The starting design is a nanobody of 115 residues that sits against strands and loops of the bacterial damage-inducible protein DinB, using its framework as well as its CDR loops.

Target sequence: MEINDINEFLDYYKKVRKRTLRLIKNIPADKIEWSYHPDKFTFGDLIRHLANTERYMYCENVCFRPSLYSGHGTEFADGYDNIVAYLNEKHQESLEVLSKITPEDLQKKCMTPGGVALRVWKWLRLMAEHEIHHRGQMYTYLGLLGETVPSIYGLTEQEMHANSIKQQQEAQQ

Starting nanobody: QVQLQESGGGLVQPGGSLRLSCAASGSTFSLYTMGWYRQPPGKQREWVATISKDGKTNYADSVKGRFAISRDNAKNTVYLQMNDLKPEDTAVYYCNAWRGWSLSWGQGTQVTVSS

A model of the two together, with the target as the first chain:
């Protein structure tokens, strides 16, 4: 789907971010640097990665600049409260940069780190998809820890399944 | 690791032309996407043009129709032909190369467009 109005995209993107923040609330503070394997991204790595790619990769590229992304380590933010504050800080900086994008800018091509030129609106759509992807990883992490996993759309799979069976039974009556 | 060296910069009058070259060494050139960026005085580095390993070209809107990127895989060289130059094209021009997410930069060559 083409994006032709930055404010409509930003309204959607803020909803994507709100769901990510709701998930992050379920991460125990003492597990913020937990991963299923010592050589893999922790929760903190994933959150810092989202913040830094948003601000220093996506925002720079759609302004026709090369990426300034340089990592996801604790040197950017260490500890649960600092990591959440960092994510919020970079999000506000990103919204300021992105709010200036004109309809003409959305149609221009920008260069991505993969060496492919894409229209600005396509790269912005991929930014939202990138966050959804990593949010999915964090859902899996919470499940592995046995933590509460918030629903994406107001119902769990178990609730959707049960309600569907109820709907089928009511239709047969 | 690819090493990159730009050349061909200099002083040119408005409306003039200049050809930049970027020689690559230390790796298989034909596998890389090559590009040109520029950094105008007091500004951040900005994308100019890209040529894929398959020869597909893309340009920033500000240079379309005036600049042409090309490559010669036998000489391990990428070129930027710059025509109808304007004072706003004054910048240090950087060649870069990438393969996957690995990125290498050259040292830059100064282009000055002034009467």
């Amino acid at each position: 789907m083409e994006i032709n109005d930055i404010n409509e995209f930003l309204d959607y993107y803020k909803k994507v971010r709100k769901r990510t923040l709701r998930l992050i609330k379920n991460i125990p503070a003492d597990k913020i640097e937990w991963s299923y394997h010592p050589d893999k991204f922790t929760f903190g790595d994933l959150i810092r990665h989202l913040a830094n790619t948003e601000r220093y990769m996506y925002c720079e590229n759609v302004c026709f600049r090369p990426s300034l992304y340089s990592g996801h380590g604790t040197e950017f933010a260490d500890g649960y409260d600092n990591i959440v504050a960092y994510l919020n800080e970079k999000h506000q900086e990103s919204l300021e940069v992105l709010s200036k994008i004109t309809p003409e800018d959305l149609q221009k091509k920008c260069m991505t780190p993969g060496g492919v030129a894409l229209r600005v609106w396509k790269w912005l759509r991929l930014m939202a998809e990138h966050e959804i992807h990593h949010r999915g990883q964090m859902y899996t992490y919470l499940g592995l820890l046995g933590e509460t996993v918030p629903s994406i759309y107001g119902l769990t799979e178990q609730e959707m399944h049960a309600n569907s069976i109820k709907q089928q039974q009511e239709a047969q009556q | 690791q690819v090493q990159l060296q730009e050349s061909g910069g200099g002083l040119v009058q408005p409306g003039g032309s200049l050809r930049l070259s970027c020689a690559a060494s230390g790796s298989t050139f034909s596998l890389y996407t090559m590009g040109w960026y520029r950094q105008p005085p007091g500004k951040q580095r900005e994308w100019v043009a890209t040529i894929s390993k398959d020869g597909k070209t893309n340009y920033a809107d500000s240079v379309k129709g005036r600049f042409a990127i090309s490559r010669d895989n036998a000489k391990n060289t990428v070129y930027l032909q710059m025509n109808d130059l304007k004072p706003e094209d004054t910048a240090v021009y950087y060649c870069n190369a990438w393969r996957g997410w690995s990125l290498s930069w050259g040292q830059g060559t100064q282009v000055t467009v002034s009467s």

Residues are numbered sequentially along each chain, not by an antibody scheme. The binder's Tyr37, Arg45 and Trp105 gather around the target's Pro66, while its Trp47, Thr50 and Trp98 meet the target's Met111. All structures and effects on binding described here come from computational prediction, not from experiment.

What happens with arginine in place of Trp98? This CDR3 tryptophan rests on the target's Met111, Gly114 and Gly115 and hydrogen-bonds to the Gly114 backbone.

Result: Computed binding goes down, and the mutant cannot be placed reliably on the target. A positive charge probably suits this uncharged patch poorly.

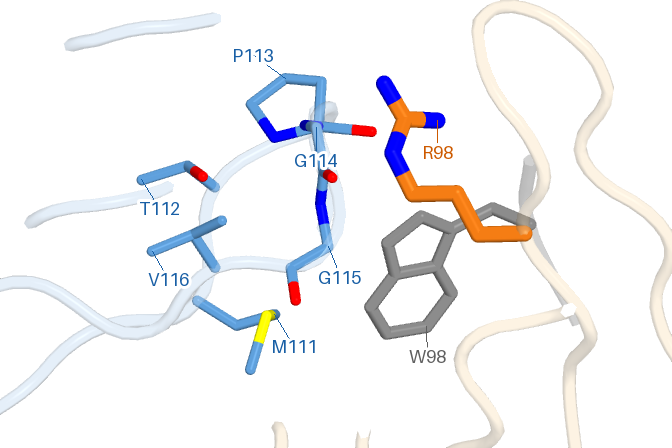
Arginine in place of Trp98, overlaid on the earlier design's pose, with the old side chain gray, the new one orange and target residues Met111 to Val116 blue. These views use one predicted model apiece and draw its polar contacts as dashes; the text follows the consensus of the predictions, so the two can differ.

How about arginine in place of Thr33, a CDR1 residue lying against the target's Gly115?

Result: A predicted loss, with no dependable binding arrangement. Arginine may be too long for a spot so near the target's backbone.

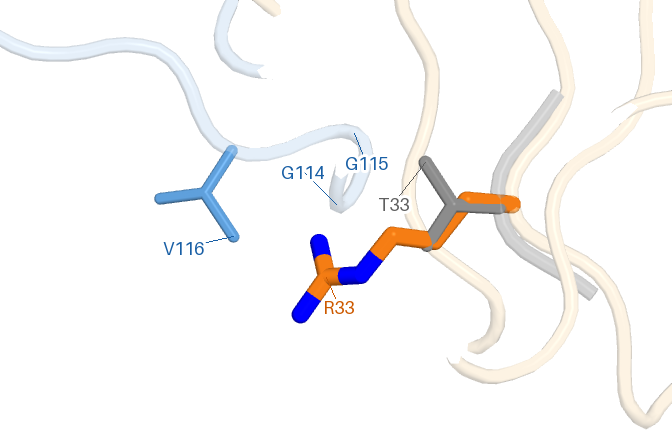
Arginine in place of Thr33, with the target's Gly114, Gly115 and Val116.

What does alanine in place of Thr50 do, where CDR2 presses on the target's Met111?

Result: A large predicted gain, and this mutant becomes the incumbent, the design on which further changes are made. Alanine only grazes Met111, and the binder's Gln44 loses its hydrogen bond to the target's Arg65. These contacts do not explain the gain, though a smaller side chain may let its neighbours settle.

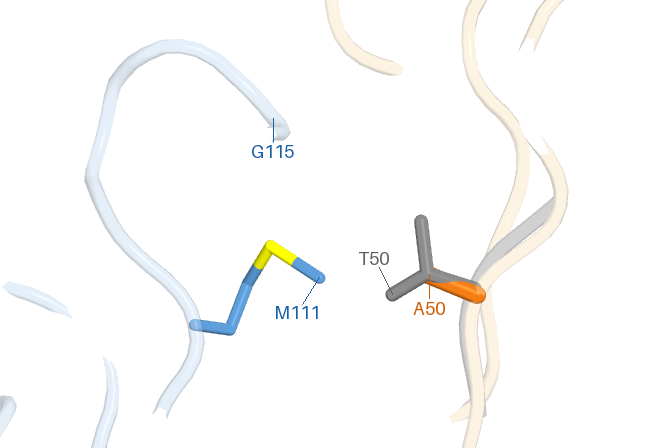
Alanine in place of Thr50, with the target's Met111 and Gly115.

Does aspartate in place of Thr33 help or hurt at the contact with the target's Gly115?

Result: It is expected to hurt badly, and the binder's position becomes uncertain. Burying a charge without a partner is a plausible cost.

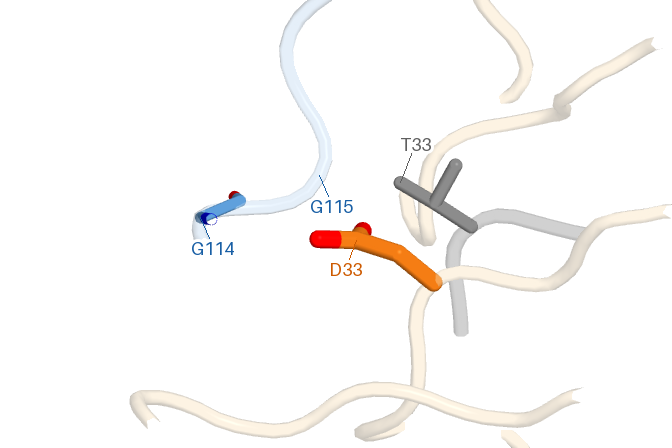
Aspartate in place of Thr33, with the target's Gly114 and Gly115.

What follows from isoleucine in place of Asn58? This CDR2 asparagine hydrogen-bonds to the target's Lys109 and touches Ala117.

Result: Computed binding goes down sharply, and no convincing complex emerges. The isoleucine side chain cannot make that hydrogen bond and apparently offers little in return.

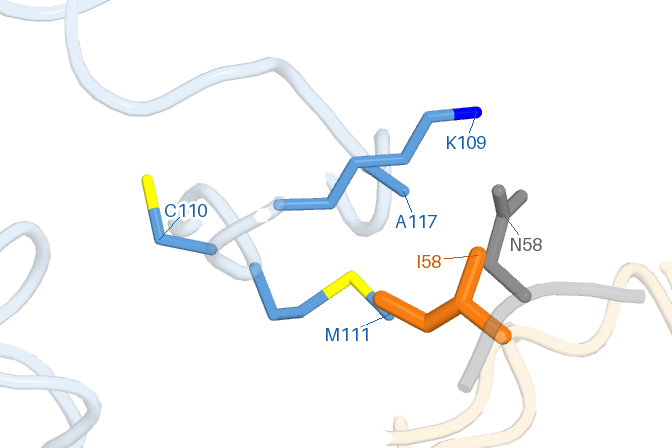
Isoleucine in place of Asn58, with the target's Lys109, Cys110, Met111 and Ala117.

What of methionine in place of Trp98 together with aspartate in place of Gly100? In the incumbent, the tryptophan lies on the target's Met111 and Gly115, and the glycine just brushes Pro113.

Result: The pair is expected to help, and both changes enter the incumbent. Met98 keeps the tryptophan's contacts, while Asp100 has no lasting contact with the target. The binder's Ala50 now rests on Met111, and its Trp101 reaches the target's Gly114 and Trp123. Flexible methionine may let CDR3 seat more closely, but neither change can be credited alone.

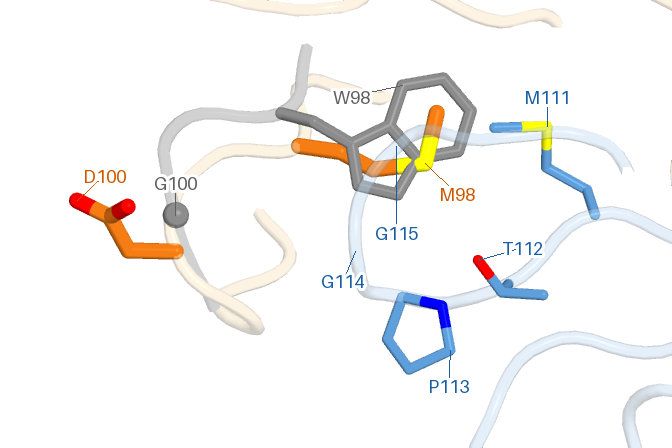
Methionine in place of Trp98 and aspartate in place of Gly100, with target residues Met111 to Gly115.

How does tyrosine in place of Asn58 fare, given the asparagine's hydrogen bond to the target's Lys109 and its contact with Ala117?

Result: This mutant is superior by the score and becomes the incumbent. Tyrosine gives up the hydrogen bond and lies across the target's Val116 and Ala117. Its broad ring seems to repay that loss in a way isoleucine does not.

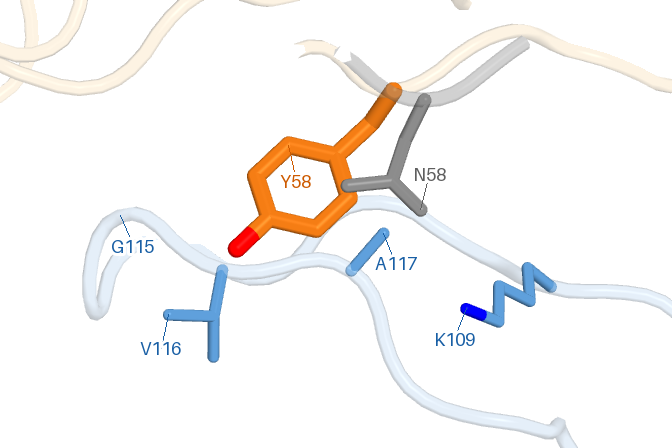
Tyrosine in place of Asn58, with the target's Lys109, Gly115, Val116 and Ala117.

What should we expect from isoleucine in place of Thr33? By now the threonine both touches the target's Gly115 and hydrogen-bonds to its backbone.

Result: A large predicted loss. Isoleucine keeps the contact but not the bond. The binder's Trp101 leaves the target's Trp123, and its Leu103 leaves Pro113. New hydrogen bonds from the binder's Gln44 and Asp61 do not compensate, suggesting that the threonine hydroxyl helps position the loops.

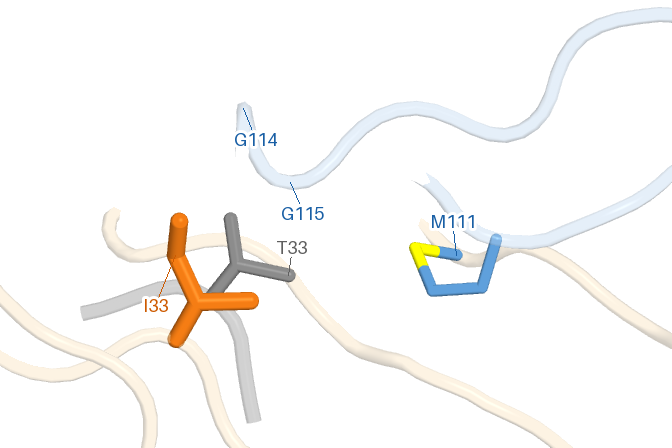
Isoleucine in place of Thr33, with the target's Met111, Gly114 and Gly115.

And valine in place of Tyr58, whose ring covers the target's Val116 and Ala117?

Result: This is expected to be a much weaker binder. Valine reaches only Ala117, and the binder's Asp61 parts from the target's Lys108. As with isoleucine here, being hydrophobic appears insufficient without the ring's reach.

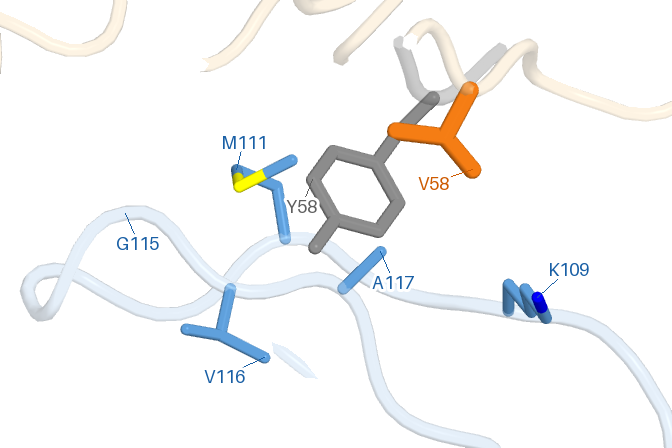
Valine in place of Tyr58, with target residues including Lys109, Val116 and Ala117.

What if isoleucine in place of Thr33 comes with glutamine in place of Tyr59? The threonine bonds to the target's Gly115 backbone, while the tyrosine has no regular partner on the target.

Result: Computed binding goes down steeply. Gln59 finds no partner either, and the Gly115 hydrogen bond disappears. The binder's Met98, Trp101 and Leu103 all give up target contacts. This resembles the isoleucine change alone, which probably accounts for much of the loss.

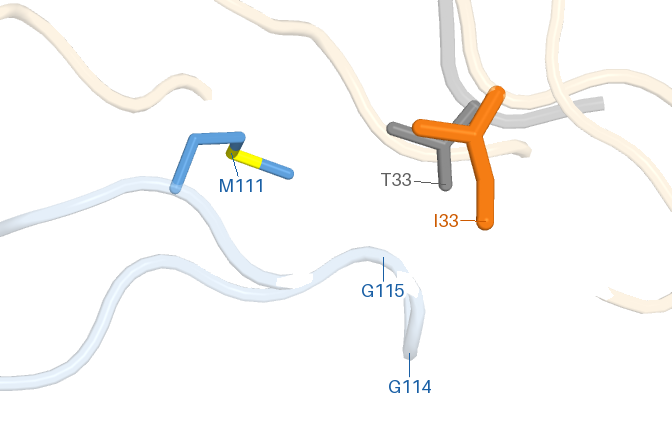
Isoleucine in place of Thr33, beside the target's Met111, Gly114 and Gly115.

Where do threonine in place of Ala50 and arginine in place of Met98 take us? Both existing residues lean on the target's Met111.

Result: The mutant is far inferior by the score, with no trustworthy placement. Each new residue was disfavoured in an earlier comparison, so both may contribute.

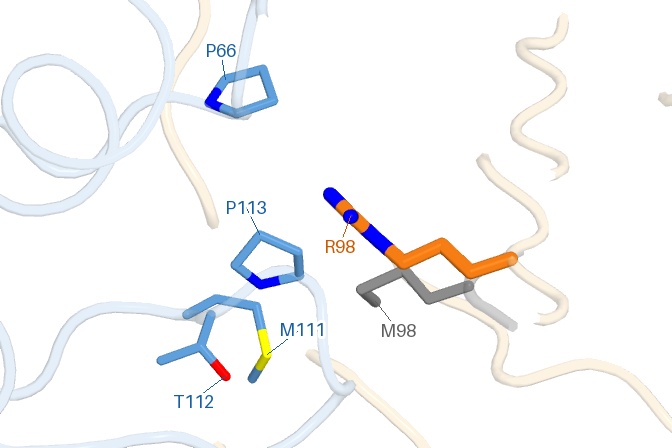
Arginine in place of Met98, with the target's Pro66, Met111, Thr112 and Pro113.

What comes of methionine in place of Ser52, a CDR2 residue that only skims the target's Gly115?

Result: A predicted loss, although methionine makes fuller contact with Gly115 and adds Val116. The contacts alone do not account for this.

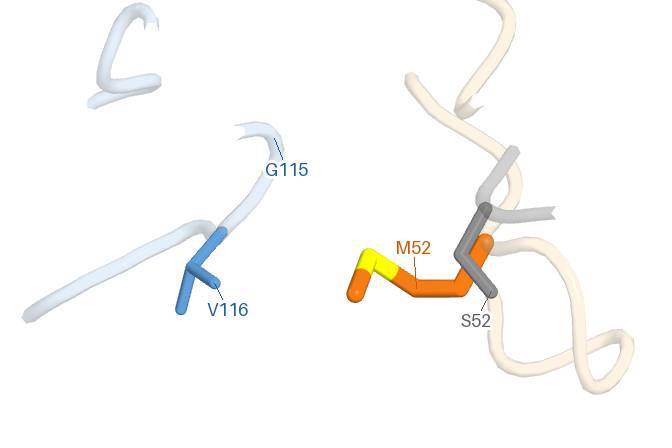
Methionine in place of Ser52, with the target's Gly115 and Val116.

How does tyrosine in place of Ser52 do at that same light contact with the target's Gly115?

Result: It is expected to hurt greatly. The ring touches the target's Val116 and the residue hydrogen-bonds to the Ala117 backbone, while the binder's Tyr58 gains contact with Lys109. Since both larger residues lose despite new contacts, bulk here may disturb the surrounding fit.

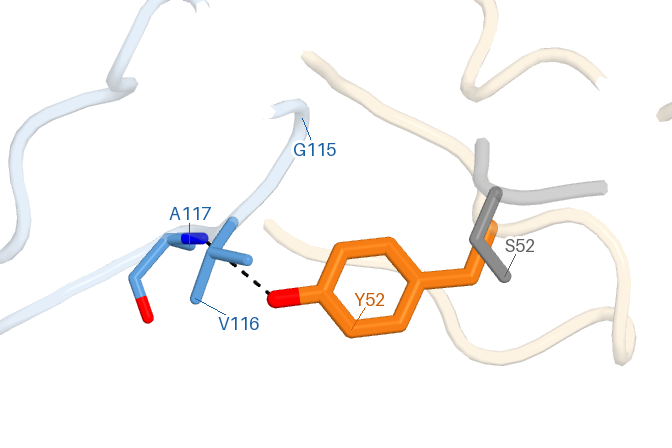
Tyrosine in place of Ser52, with the target's Gly115, Val116 and Ala117.

What about isoleucine in place of Thr33 with valine in place of Ala50? The threonine bonds to the target's Gly115, and the alanine touches Met111.

Result: Computed binding goes down. Valine contacts Met111 and Gly115, but the Gly115 hydrogen bond is gone, and the binder's Met98 and Trp101 shed contacts. Its Lys64 also approaches the like-charged target Lys109. The loss is smaller than with isoleucine alone, so valine may partly compensate in this setting.

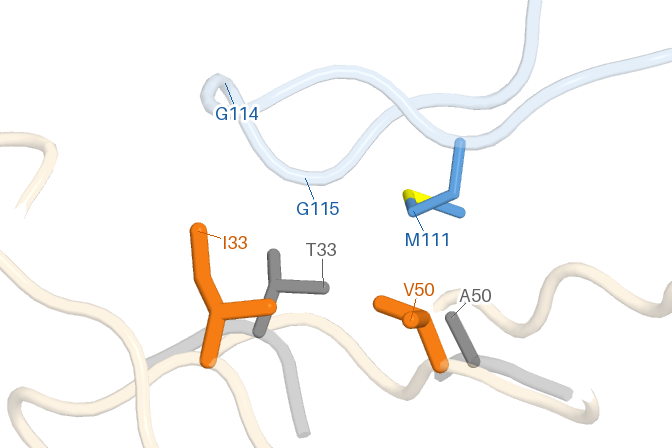
Isoleucine in place of Thr33 and valine in place of Ala50, with the target's Met111, Gly114 and Gly115.

What is the effect of lysine in place of Leu103, which sits in CDR3 against the target's Ser67 and Pro113?

Result: A large predicted loss, leaving the binding arrangement unresolved. A charged side chain is probably a poor substitute for leucine against the proline ring.

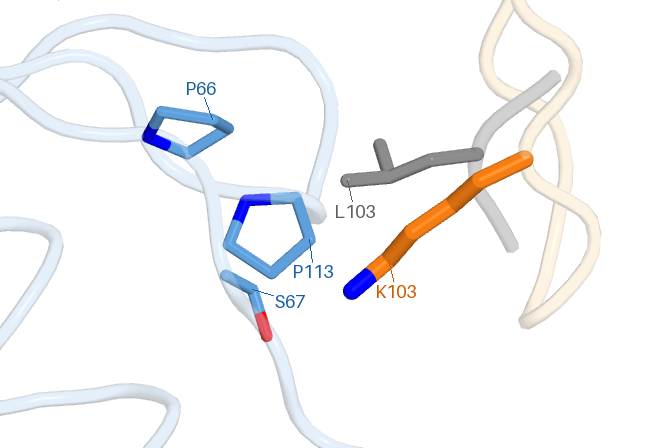
Lysine in place of Leu103, overlaid on the earlier design's pose, with the target's Pro66, Ser67 and Pro113.

The best design overall is therefore the incumbent carrying Ala50, Tyr58, Met98 and Asp100. It is expected to be a much stronger binder than the starting design, and its interface is modelled with confidence.

Final nanobody: QVQLQESGGGLVQPGGSLRLSCAASGSTFSLYTMGWYRQPPGKQREWVAAISKDGKTYYADSVKGRFAISRDNAKNTVYLQMNDLKPEDTAVYYCNAMRDWSLSWGQGTQVTVSS

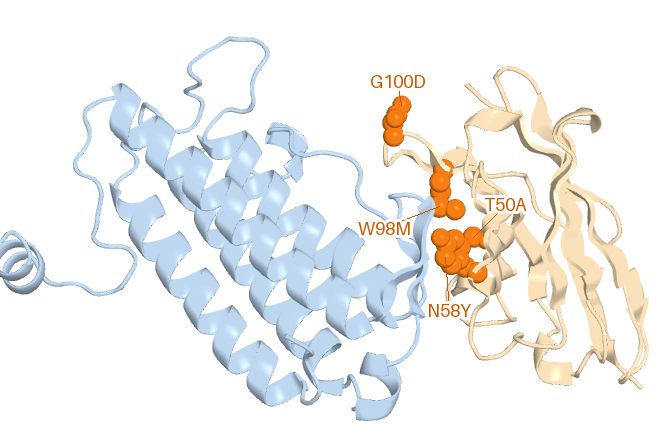
The final complex, with the target pale blue, the binder pale orange and side chains that differ from the start as orange spheres.

What, then, does this target want? The predictions favour a largely uncharged, closely fitting surface over its stretch from Met111 to Ala117. On the binder, that means a small alanine at 50, an aromatic ring at 58, nonpolar side chains at 98 and 103, and a threonine at 33 that can hydrogen-bond to the target's backbone. Methionine at 98 is supported only in company with Asp100.

The modelled interface also rests on binder residues that were never varied: Tyr37, Arg45 and Trp105 around the target's Pro66, Trp47 against its Met111 and the Phe64 backbone, and Trp101 against its Pro113, Gly114 and Trp123. The predictions favour avoiding charge or isoleucine at binder position 33, positive charge at 98 and 103, branched aliphatic residues at 58, and bulk at 52, even where that bulk adds contacts.